Scientist: The target is an antibiotic biosynthesis monooxygenase from Desulfovibrio, and the binder is an antibody Fv.

The target sequence is: MTSHVRVTAVLIALPGKSDAVKAAIETVVPHTRKEEGCIQYDPHRCTTDSNKFLFFEEWVSQDHLDAHLHQPHLLAFREKVSGLLAHAPEVLVWKPL

The starting design is: VH: QVQLVQSGAEVKKPGSSVKVSCKASGGSIYDFGISWVRQAPGQGLEWMGWIFPEYDLTNYAQKFQGRVIITADESSNTAYMELNSLKSEDTAVYYCAKFYVKRVGKRTKEYIYALDIWGQGTMVTVSS VL: DIVLTQTPLSLPVSLGDQASISCRSSQSLQDRYGKDYLHWYLQKPGQSPKLLIYKVSNRFSGVPDRFSGSGSGTDFTLKISRVEAEDLGVYFCSQFYNAILLTFGAGTKLELK

Backbone model:
């Protein structure tokens, strides 16, 4: 019925950088949640690896996700964390079973 | 339609500071970003920095980092650019310009990151 | 940093000629999601710059269809199919998206022969 877009994003902080990554996440989340078409945008910290973070995301459509990917607050977030991560974030799009 | 009106021309001495204002009408500066661009006489365009007031975000060109401060005031609907430690090579016309934002769908904004509306420019002359 | 190299720096024309201006980027302007944030401006003498083309090939509101943009990656072109007197001035390309900075080419002066 509904063709919502479901996304996970995994970020892994460099050693000693996880609090800076968490702070950046806390800044970007309120702005993202105000975006049209944002159904879910929930960050998480792994219980067994404090350097690992996971976003659960749900968007009304691909167009809404595409708009999100170019918003000033997301671009600023990506620049802020670029030197704090062990590698590029893993971003996957999912279908429900 | 948004319009941007800048403060008037200024003559400054080396080592001083200048603060140029950019007042918006026809829209709130909190709905779009503002970039500052300068042009020395007979020269091309040089980007100085931008502000997105809604997100409290600024960024500056490396050349100006530490000398430029860009701010916005919601109540007066005005952006400001302050350049410190002025030198003769800072003599230029200073423009503010609005980032182009398109409506996509009913409430979704697409940021194009082009400068669609420009102020009239403010001549700043730095001389002894 | 991105360097935008425009060629030619000066382009003498007769009215009615076709004109072509090149903008070459030192590295790809395409973002990680496949978008190119390459734009074109015209600055007429004594005026502020005006936006002509955004995102490579999209004409801004009120820009005549004799203006067209094309290209991808590192090589971009602005074409004017039939130059009119109102088209004279300095053309700038610009790029934003790569590294969240804004950069301009040096400009191309379109002028009468």
């Amino acid at each position: 019925m509904t063709s919502h877009v479901r996304v996970t994003a995994v970020l892994i902080a460099l050693p000693g950088k996880s609090d800076a990554v968490k702070a950046a996440i806390e800044t970007v989340v309120p702005h993202t949640r105000k975006e049209e078409g944002c159904i879910q945008y929930d960050p998480h910290r792994c219980t067994t690896d404090s350097n690992k973070f996971l976003f659960f995301e749900e968007w009304v459509s691909q167009d809404h996700l595409d708009a999100h990917l170019h918003q000033p607050h997301l671009l600023a977030f990506r620049e802020k964390v670029s030197g704090l991560l062990a590698h590029a974030p893993e971003v996957l799009v999912w279908k429900p079973l | 339609q948004v319009q941007l009106v800048q403060s008037g021309a200024e003559v400054k001495k080396p080592g001083s500071s200048v603060k140029v204002s950019c007042k918006a009408s026809g829209g709130s500066i909190y709905d779009f970003g503002i970039s500052w661009v300068r042009q020395a006489p007979g020269q091309g365009l040089e980007w100085m920095g931008w502000i997105f007031p809604e997100y409290d975000l600024t960024n500056y060109a490396q050349k100006f980092q530490g000398r430029v401060i860009i701010t916005a005031d919601e109540s007066s609907n005005t952006a400001y650019m302050e350049l410190n430690s002025l030198k003769s090579e800072d003599t230029a016309v200073y423009y503010c310009a609005k980032f182009y934002v398109k409506r996509v769908g009913k409430r979704t904004k697409e940021y194009i990151y082009a400068l669609d509306i420009w102020g009239q420019g403010t001549m700043v002359t730095v001389s002894s | 940093d991105i360097v935008l190299t425009q060629t030619p720096l000066s382009l003498p024309v007769s009215l009615g000629d076709q004109a072509s201006i090149s903008c070459r980027s030192s590295q790809s302007l395409q973002d990680r999601y496949g978008k190119d944030y390459l734009h074109w401006y015209l600055q007429k003498p004594g005026q502020s710059p005006k936006l002509l083309i955004y995102k490579v090939s999209n004409r801004f509101s009120g820009v005549p269809d004799r203006f067209s943009g094309s290209g991808s990656g590192t090589d971009f072109t602005l074409k004017i199919s039939r130059v009119e007197a109102e088209d004279l001035g300095v053309y700038f390309c610009s790029q934003f998206y790569n590294a969240i900075l804004l950069t301009f080419g040096a400009g191309t002066k379109l002028e009468l022969k």

Where do they meet?

Colleague: On a mostly helical surface spanning target residues H31 to C38 and D66 to E79. Every structure and binding outcome here is a computed prediction, with nothing measured. Binder residues take H: for the heavy chain or L: for the light, while target residues have no prefix. Numbering is sequential along each chain.

Scientist: Is binding better after H:F52W + L:Y97Q, or not?

Colleague: No, it's predicted to be far worse. H:F52, in CDR-H2, rests against P72, while L:Y97 in CDR-L3 has no consistent target contact. Tryptophan may be too bulky beside the proline, but this candidate has no reliable pose, and neither mutation can take the blame alone.

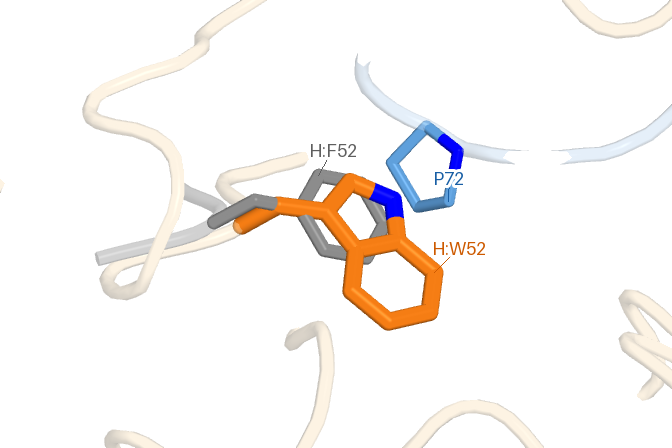
H:F52W beside target P72, with the old side chain gray, the new one orange and the target blue. These views use one predicted model apiece and draw its polar contacts as dashes; a bond that most other predictions lack is treated as absent in the text.

Scientist: What would you anticipate from H:K106G?

Colleague: Essentially no change in predicted binding. This CDR-H3 lysine only grazes E36, as does the glycine, so its positive charge seems to add little. The starting sequence remains the working design.

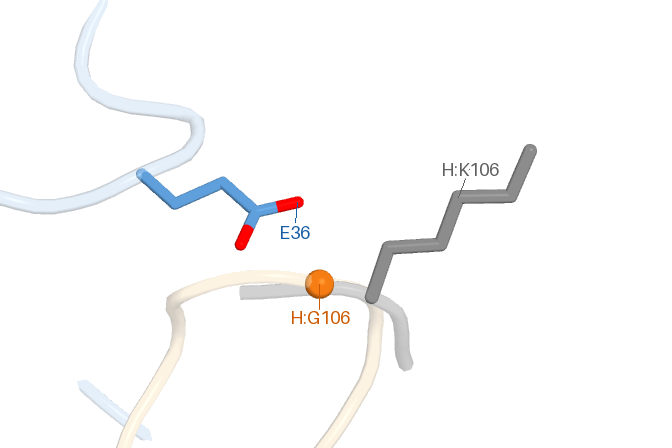
H:K106G near target E36.

Scientist: Would H:Y113T tighten or loosen the grip on the target?

Colleague: Loosen it sharply, the prediction says. H:Y113, in CDR-H3, hydrogen-bonds to the backbone of H70 and lies against L75. The candidate can't be placed with confidence. Threonine keeps a hydroxyl, but probably lacks the reach and broad surface to replace tyrosine.

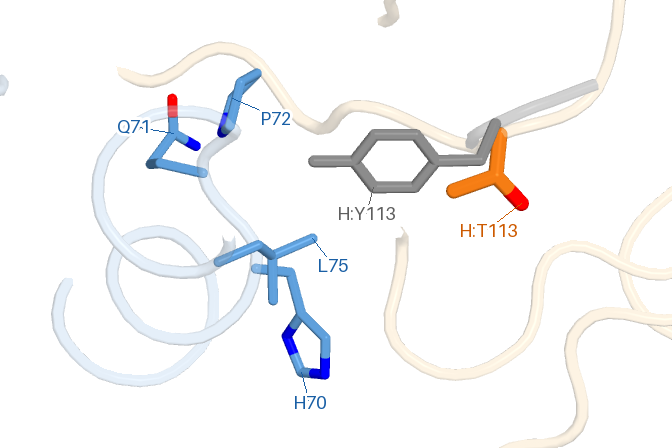
H:Y113T overlaid on the earlier pose, with target H70, Q71, P72 and L75.

Scientist: Could H:F52L + H:E54N cost the binder some of its grip?

Colleague: Yes, the modelled grip loosens greatly, leaving no dependable pose. Leucine removes the aromatic ring against P72, and asparagine removes a CDR-H2 charge that only brushes H31. Proline often sits well on an aromatic face, but this pair doesn't show which loss matters.

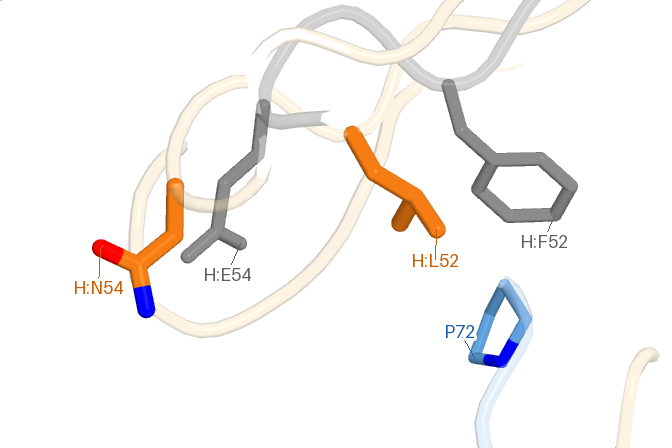
H:F52L + H:E54N with target P72.

Scientist: Could L:Y37N weaken the interaction?

Colleague: Yes, it's expected to weaken it severely. L:Y37 is one of the CDR-L1 residues gathered around H70. Small, polar asparagine probably can't cover that histidine as the tyrosine ring does, though its placement is uncertain.

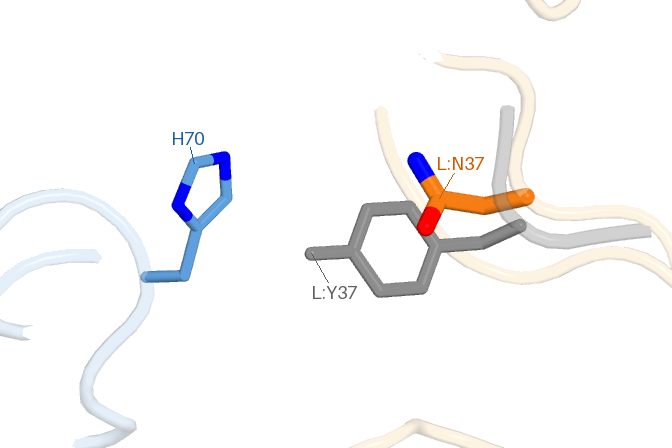
L:Y37N overlaid on the earlier pose beside target H70.

Scientist: Should I expect L:Y37W to leave binding intact, or change it?

Colleague: Expect a change for the worse, though less than with asparagine. There is no trustworthy pose to show whether the H70 contact survives. Tryptophan keeps an aromatic surface, so tyrosine's particular size or its hydroxyl may matter too.

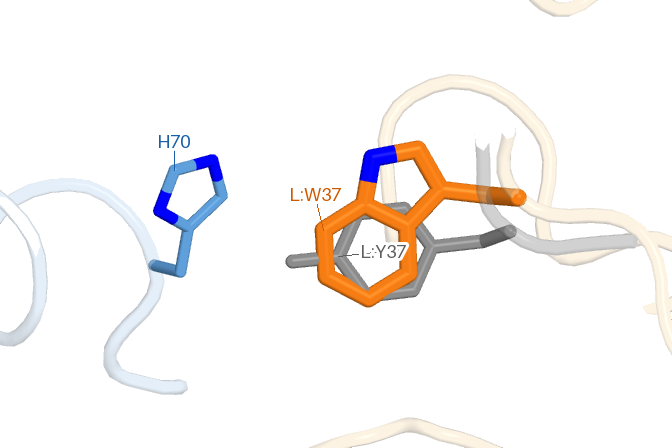
L:Y37W overlaid on the earlier pose beside target H70.

Scientist: Is binding better after L:D31G + L:Y37I?

Colleague: No, it's computed to be worse. Both mutations alter partners of H70: glycine removes the aspartate side chain at a position that hydrogen-bonds to it, and isoleucine puts a branched chain in place of the ring. The new arrangement is unclear, and their effects can't be separated.

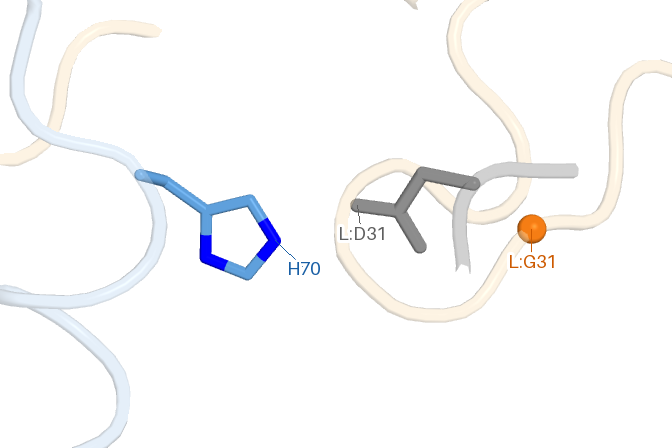
L:D31G overlaid on the earlier pose beside target H70.

Scientist: If L:I100T goes into the binder, what outcome would you anticipate?

Colleague: About the same predicted binding. Either side chain at this CDR-L3 position leans on E79. Elsewhere, L:Y37 gains a hydrogen bond to H70 and L:F96 meets L75, but these bring no clear benefit, so the working design keeps isoleucine.

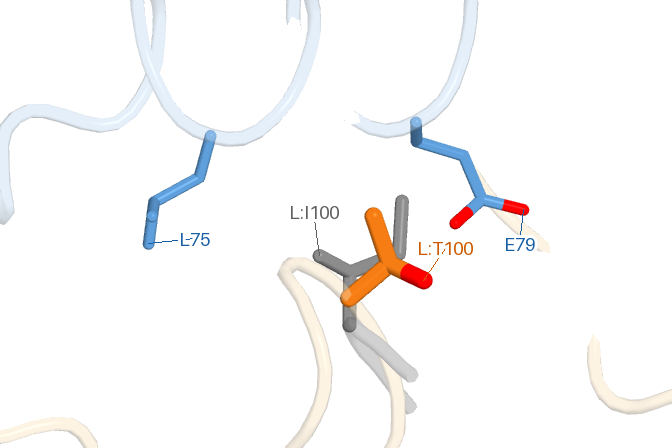
L:I100T with target L75 and E79.

Scientist: Would H:Y111I + H:Y113F tighten or loosen the grip?

Colleague: Loosen it a great deal, as modelled, with the pose left unresolved. In CDR-H3, isoleucine removes the ring lying against Q71 and P72, while phenylalanine removes the hydroxyl that presumably bonds to the H70 backbone. Either loss could contribute.

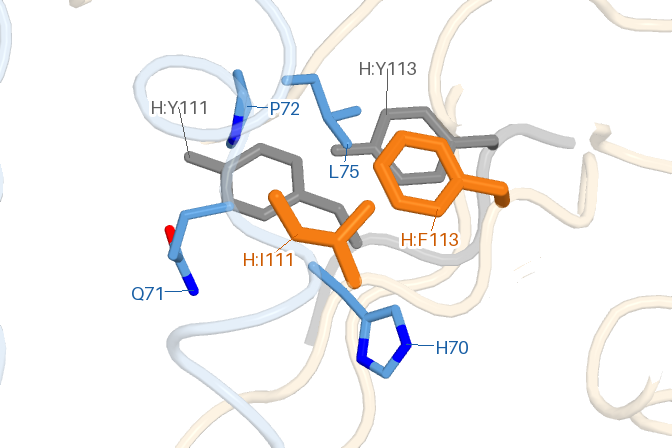
H:Y111I + H:Y113F with target H70, Q71, P72 and L75.

Scientist: Could H:F52S cost the binder some of its hold?

Colleague: Yes, the predicted hold loosens. Serine offers little surface to replace the ring against P72, and the candidate has no convincing pose. Because this mutation stands alone, it suggests that the phenylalanine itself is useful.

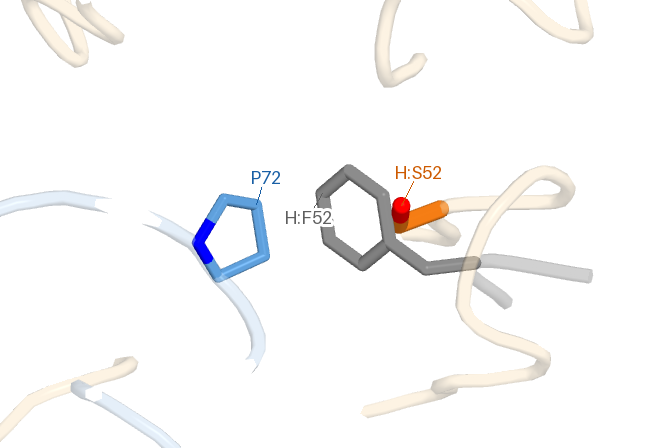
H:F52S beside target P72.

Scientist: Could H:E54N by itself weaken the interaction?

Colleague: Yes, the prediction is much weaker, with no reliable placement. H:E54 hardly reaches H31, so the contacts don't explain it. It does mean that the drop with H:F52L + H:E54N can't be pinned on leucine.

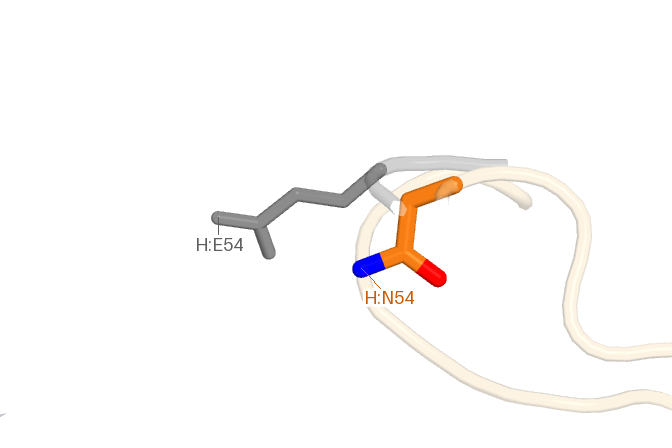
H:E54N, with no target residue close enough to draw.

Scientist: Should I expect H:T108L to leave binding intact, or change it?

Colleague: Expect a change for the better. In CDR-H3, threonine makes a backbone hydrogen bond to E36 and a further hydrogen bond to the same residue. Leucine keeps the backbone bond and reaches H64 and A67, so its nonpolar surface may outweigh the lost polar contact. H:Y55 also gains a hydrogen bond to Q71, and H:L57 meets P72. This candidate becomes the working design.

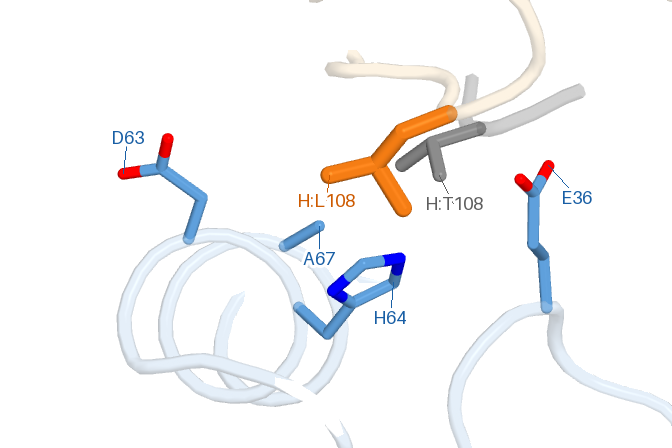
H:T108L with target E36, D63, H64 and A67.

Scientist: Is binding better after adding H:Y55F + H:K106G, or not?

Colleague: Better, yes, by prediction, and both join the working design. In CDR-H2, H:F55 gives up the hydrogen bond to Q71 but stays against H31, P72 and H73, suggesting that the ring is enough. Neither H:K106 nor H:G106 has a lasting target contact.

The pose also shifts. H:V104 meets E36, and H:R107 bonds to the R33 backbone and rests on K34. Meanwhile H:L57 leaves H73, and H:L108 loses its H64 contact and its backbone bond to E36. H:K106G looks neutral in the starting design, which hints at H:Y55F, but neither is isolated in this background.

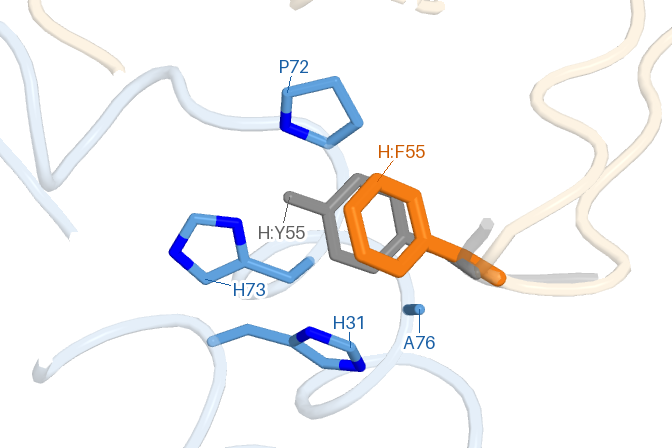
H:Y55F with target H31, P72, H73 and A76, the old binder overlaid on the new pose.

Scientist: What outcome would you anticipate with L:I100F?

Colleague: An improvement in predicted binding. In the current working design, L:I100 has no persistent target contact, whereas phenylalanine settles against L75 and A76. The larger ring plausibly spans a gap to this hydrophobic part of the helix, which threonine would be too small to do. L:K35 also regains contact with H70, while H:R107 loses its packing against E35. The mutation is carried forward.

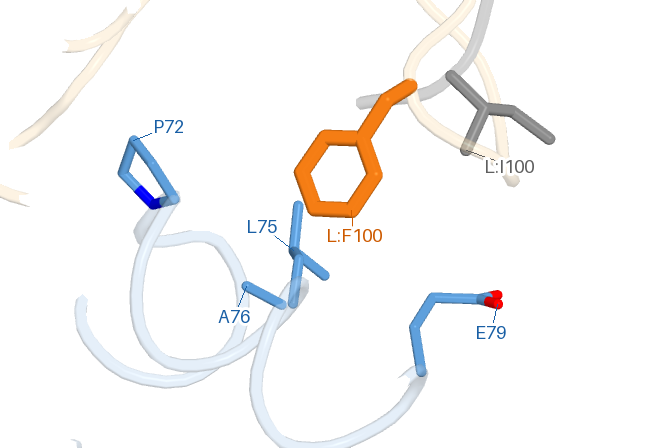
L:I100F with target P72, L75, A76 and E79.

Scientist: Would H:V104A + H:Y113K tighten or loosen the grip?

Colleague: Loosen it drastically, according to the prediction, which gives no firm pose. Alanine trims the side chain touching E36, and flexible, charged lysine replaces the tyrosine that bonds to the H70 backbone and now lies against P72. H:Y113T makes the tyrosine's loss a likely cause, though H:V104A may contribute.

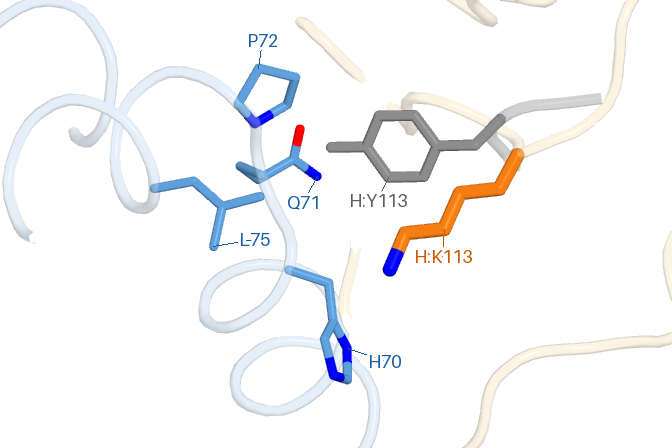
H:Y113K with target H70, Q71, P72 and L75.

Scientist: Could H:R107W + H:E110T cost the binder some grip?

Colleague: Yes, the computed grip is far looser. In CDR-H3, H:R107 hydrogen-bonds to the backbones of R33 and E35 and touches K34 and E36. Tryptophan sits against E36 and H64 without those bonds. H:E110 rests on A67, which threonine only skims.

Nearby, H:L108 trades its E36 backbone bond and Q71 contact for D63, H64 and A67, and H:V104 leaves E36. The new packing apparently can't repay the lost hydrogen bonds, though the two mutations aren't separated.

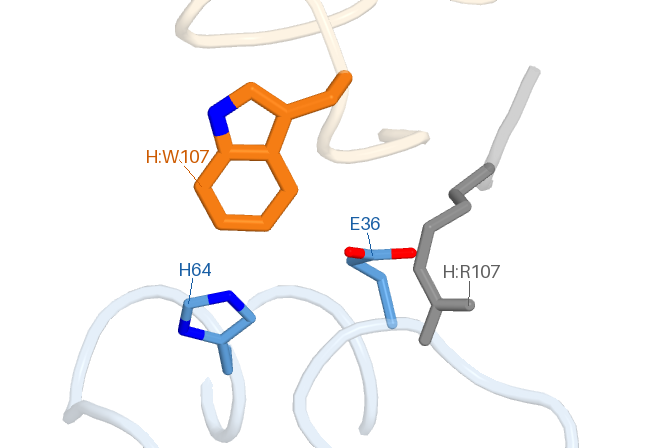
H:R107W with target E36 and H64, the old binder overlaid on the new pose.

Scientist: Which design comes out best overall?

Colleague: The one carrying H:Y55F + H:K106G + H:T108L + L:I100F. It's predicted to bind far better than the start, with moderate confidence in the modelled interface.

Its sequence is: VH: QVQLVQSGAEVKKPGSSVKVSCKASGGSIYDFGISWVRQAPGQGLEWMGWIFPEFDLTNYAQKFQGRVIITADESSNTAYMELNSLKSEDTAVYYCAKFYVKRVGGRLKEYIYALDIWGQGTMVTVSS VL: DIVLTQTPLSLPVSLGDQASISCRSSQSLQDRYGKDYLHWYLQKPGQSPKLLIYKVSNRFSGVPDRFSGSGSGTDFTLKISRVEAEDLGVYFCSQFYNAFLLTFGAGTKLELK

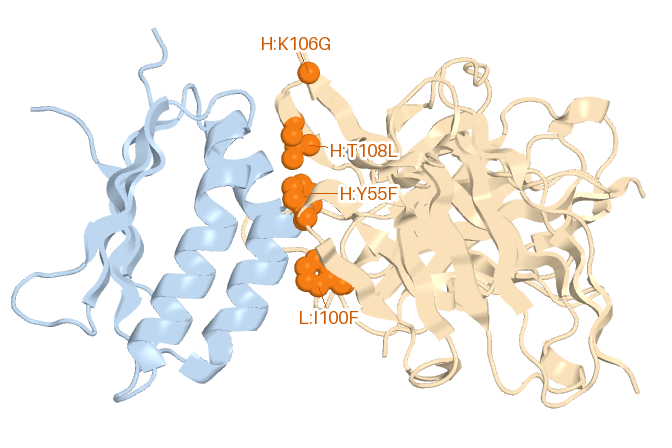
The final complex, with the target pale blue, the binder pale orange and the side chains changed from the start as orange spheres.

Scientist: So what does this target want from a binder?

Colleague: The predictions favor aromatic side chains along H70 to A76: H:F52, H:F55 and H:Y111 around P72, H:Y113 bonding to the H70 backbone, and L:F100 on L75 and A76. H70 itself is held by L:Y37 and L:Y33, with a hydrogen bond from L:D31. Toward R33 to E36, they favor a hydrogen-bond donor like H:R107, with nonpolar H:L108 beside it, bonded backbone to backbone with E36. Support for H:F55, H:R107, H:Y111 and L:D31 comes only from contacts and paired mutations, and for L:Y33 from contacts alone.

They argue against small polar replacements for H:F52, H:Y113 or L:Y37, against enlarging L:Y37 to tryptophan, and against H:E54N, however peripheral that position looks. They favor keeping the rings that already fit and adding nonpolar surface where a side chain can reach more of the target's helices.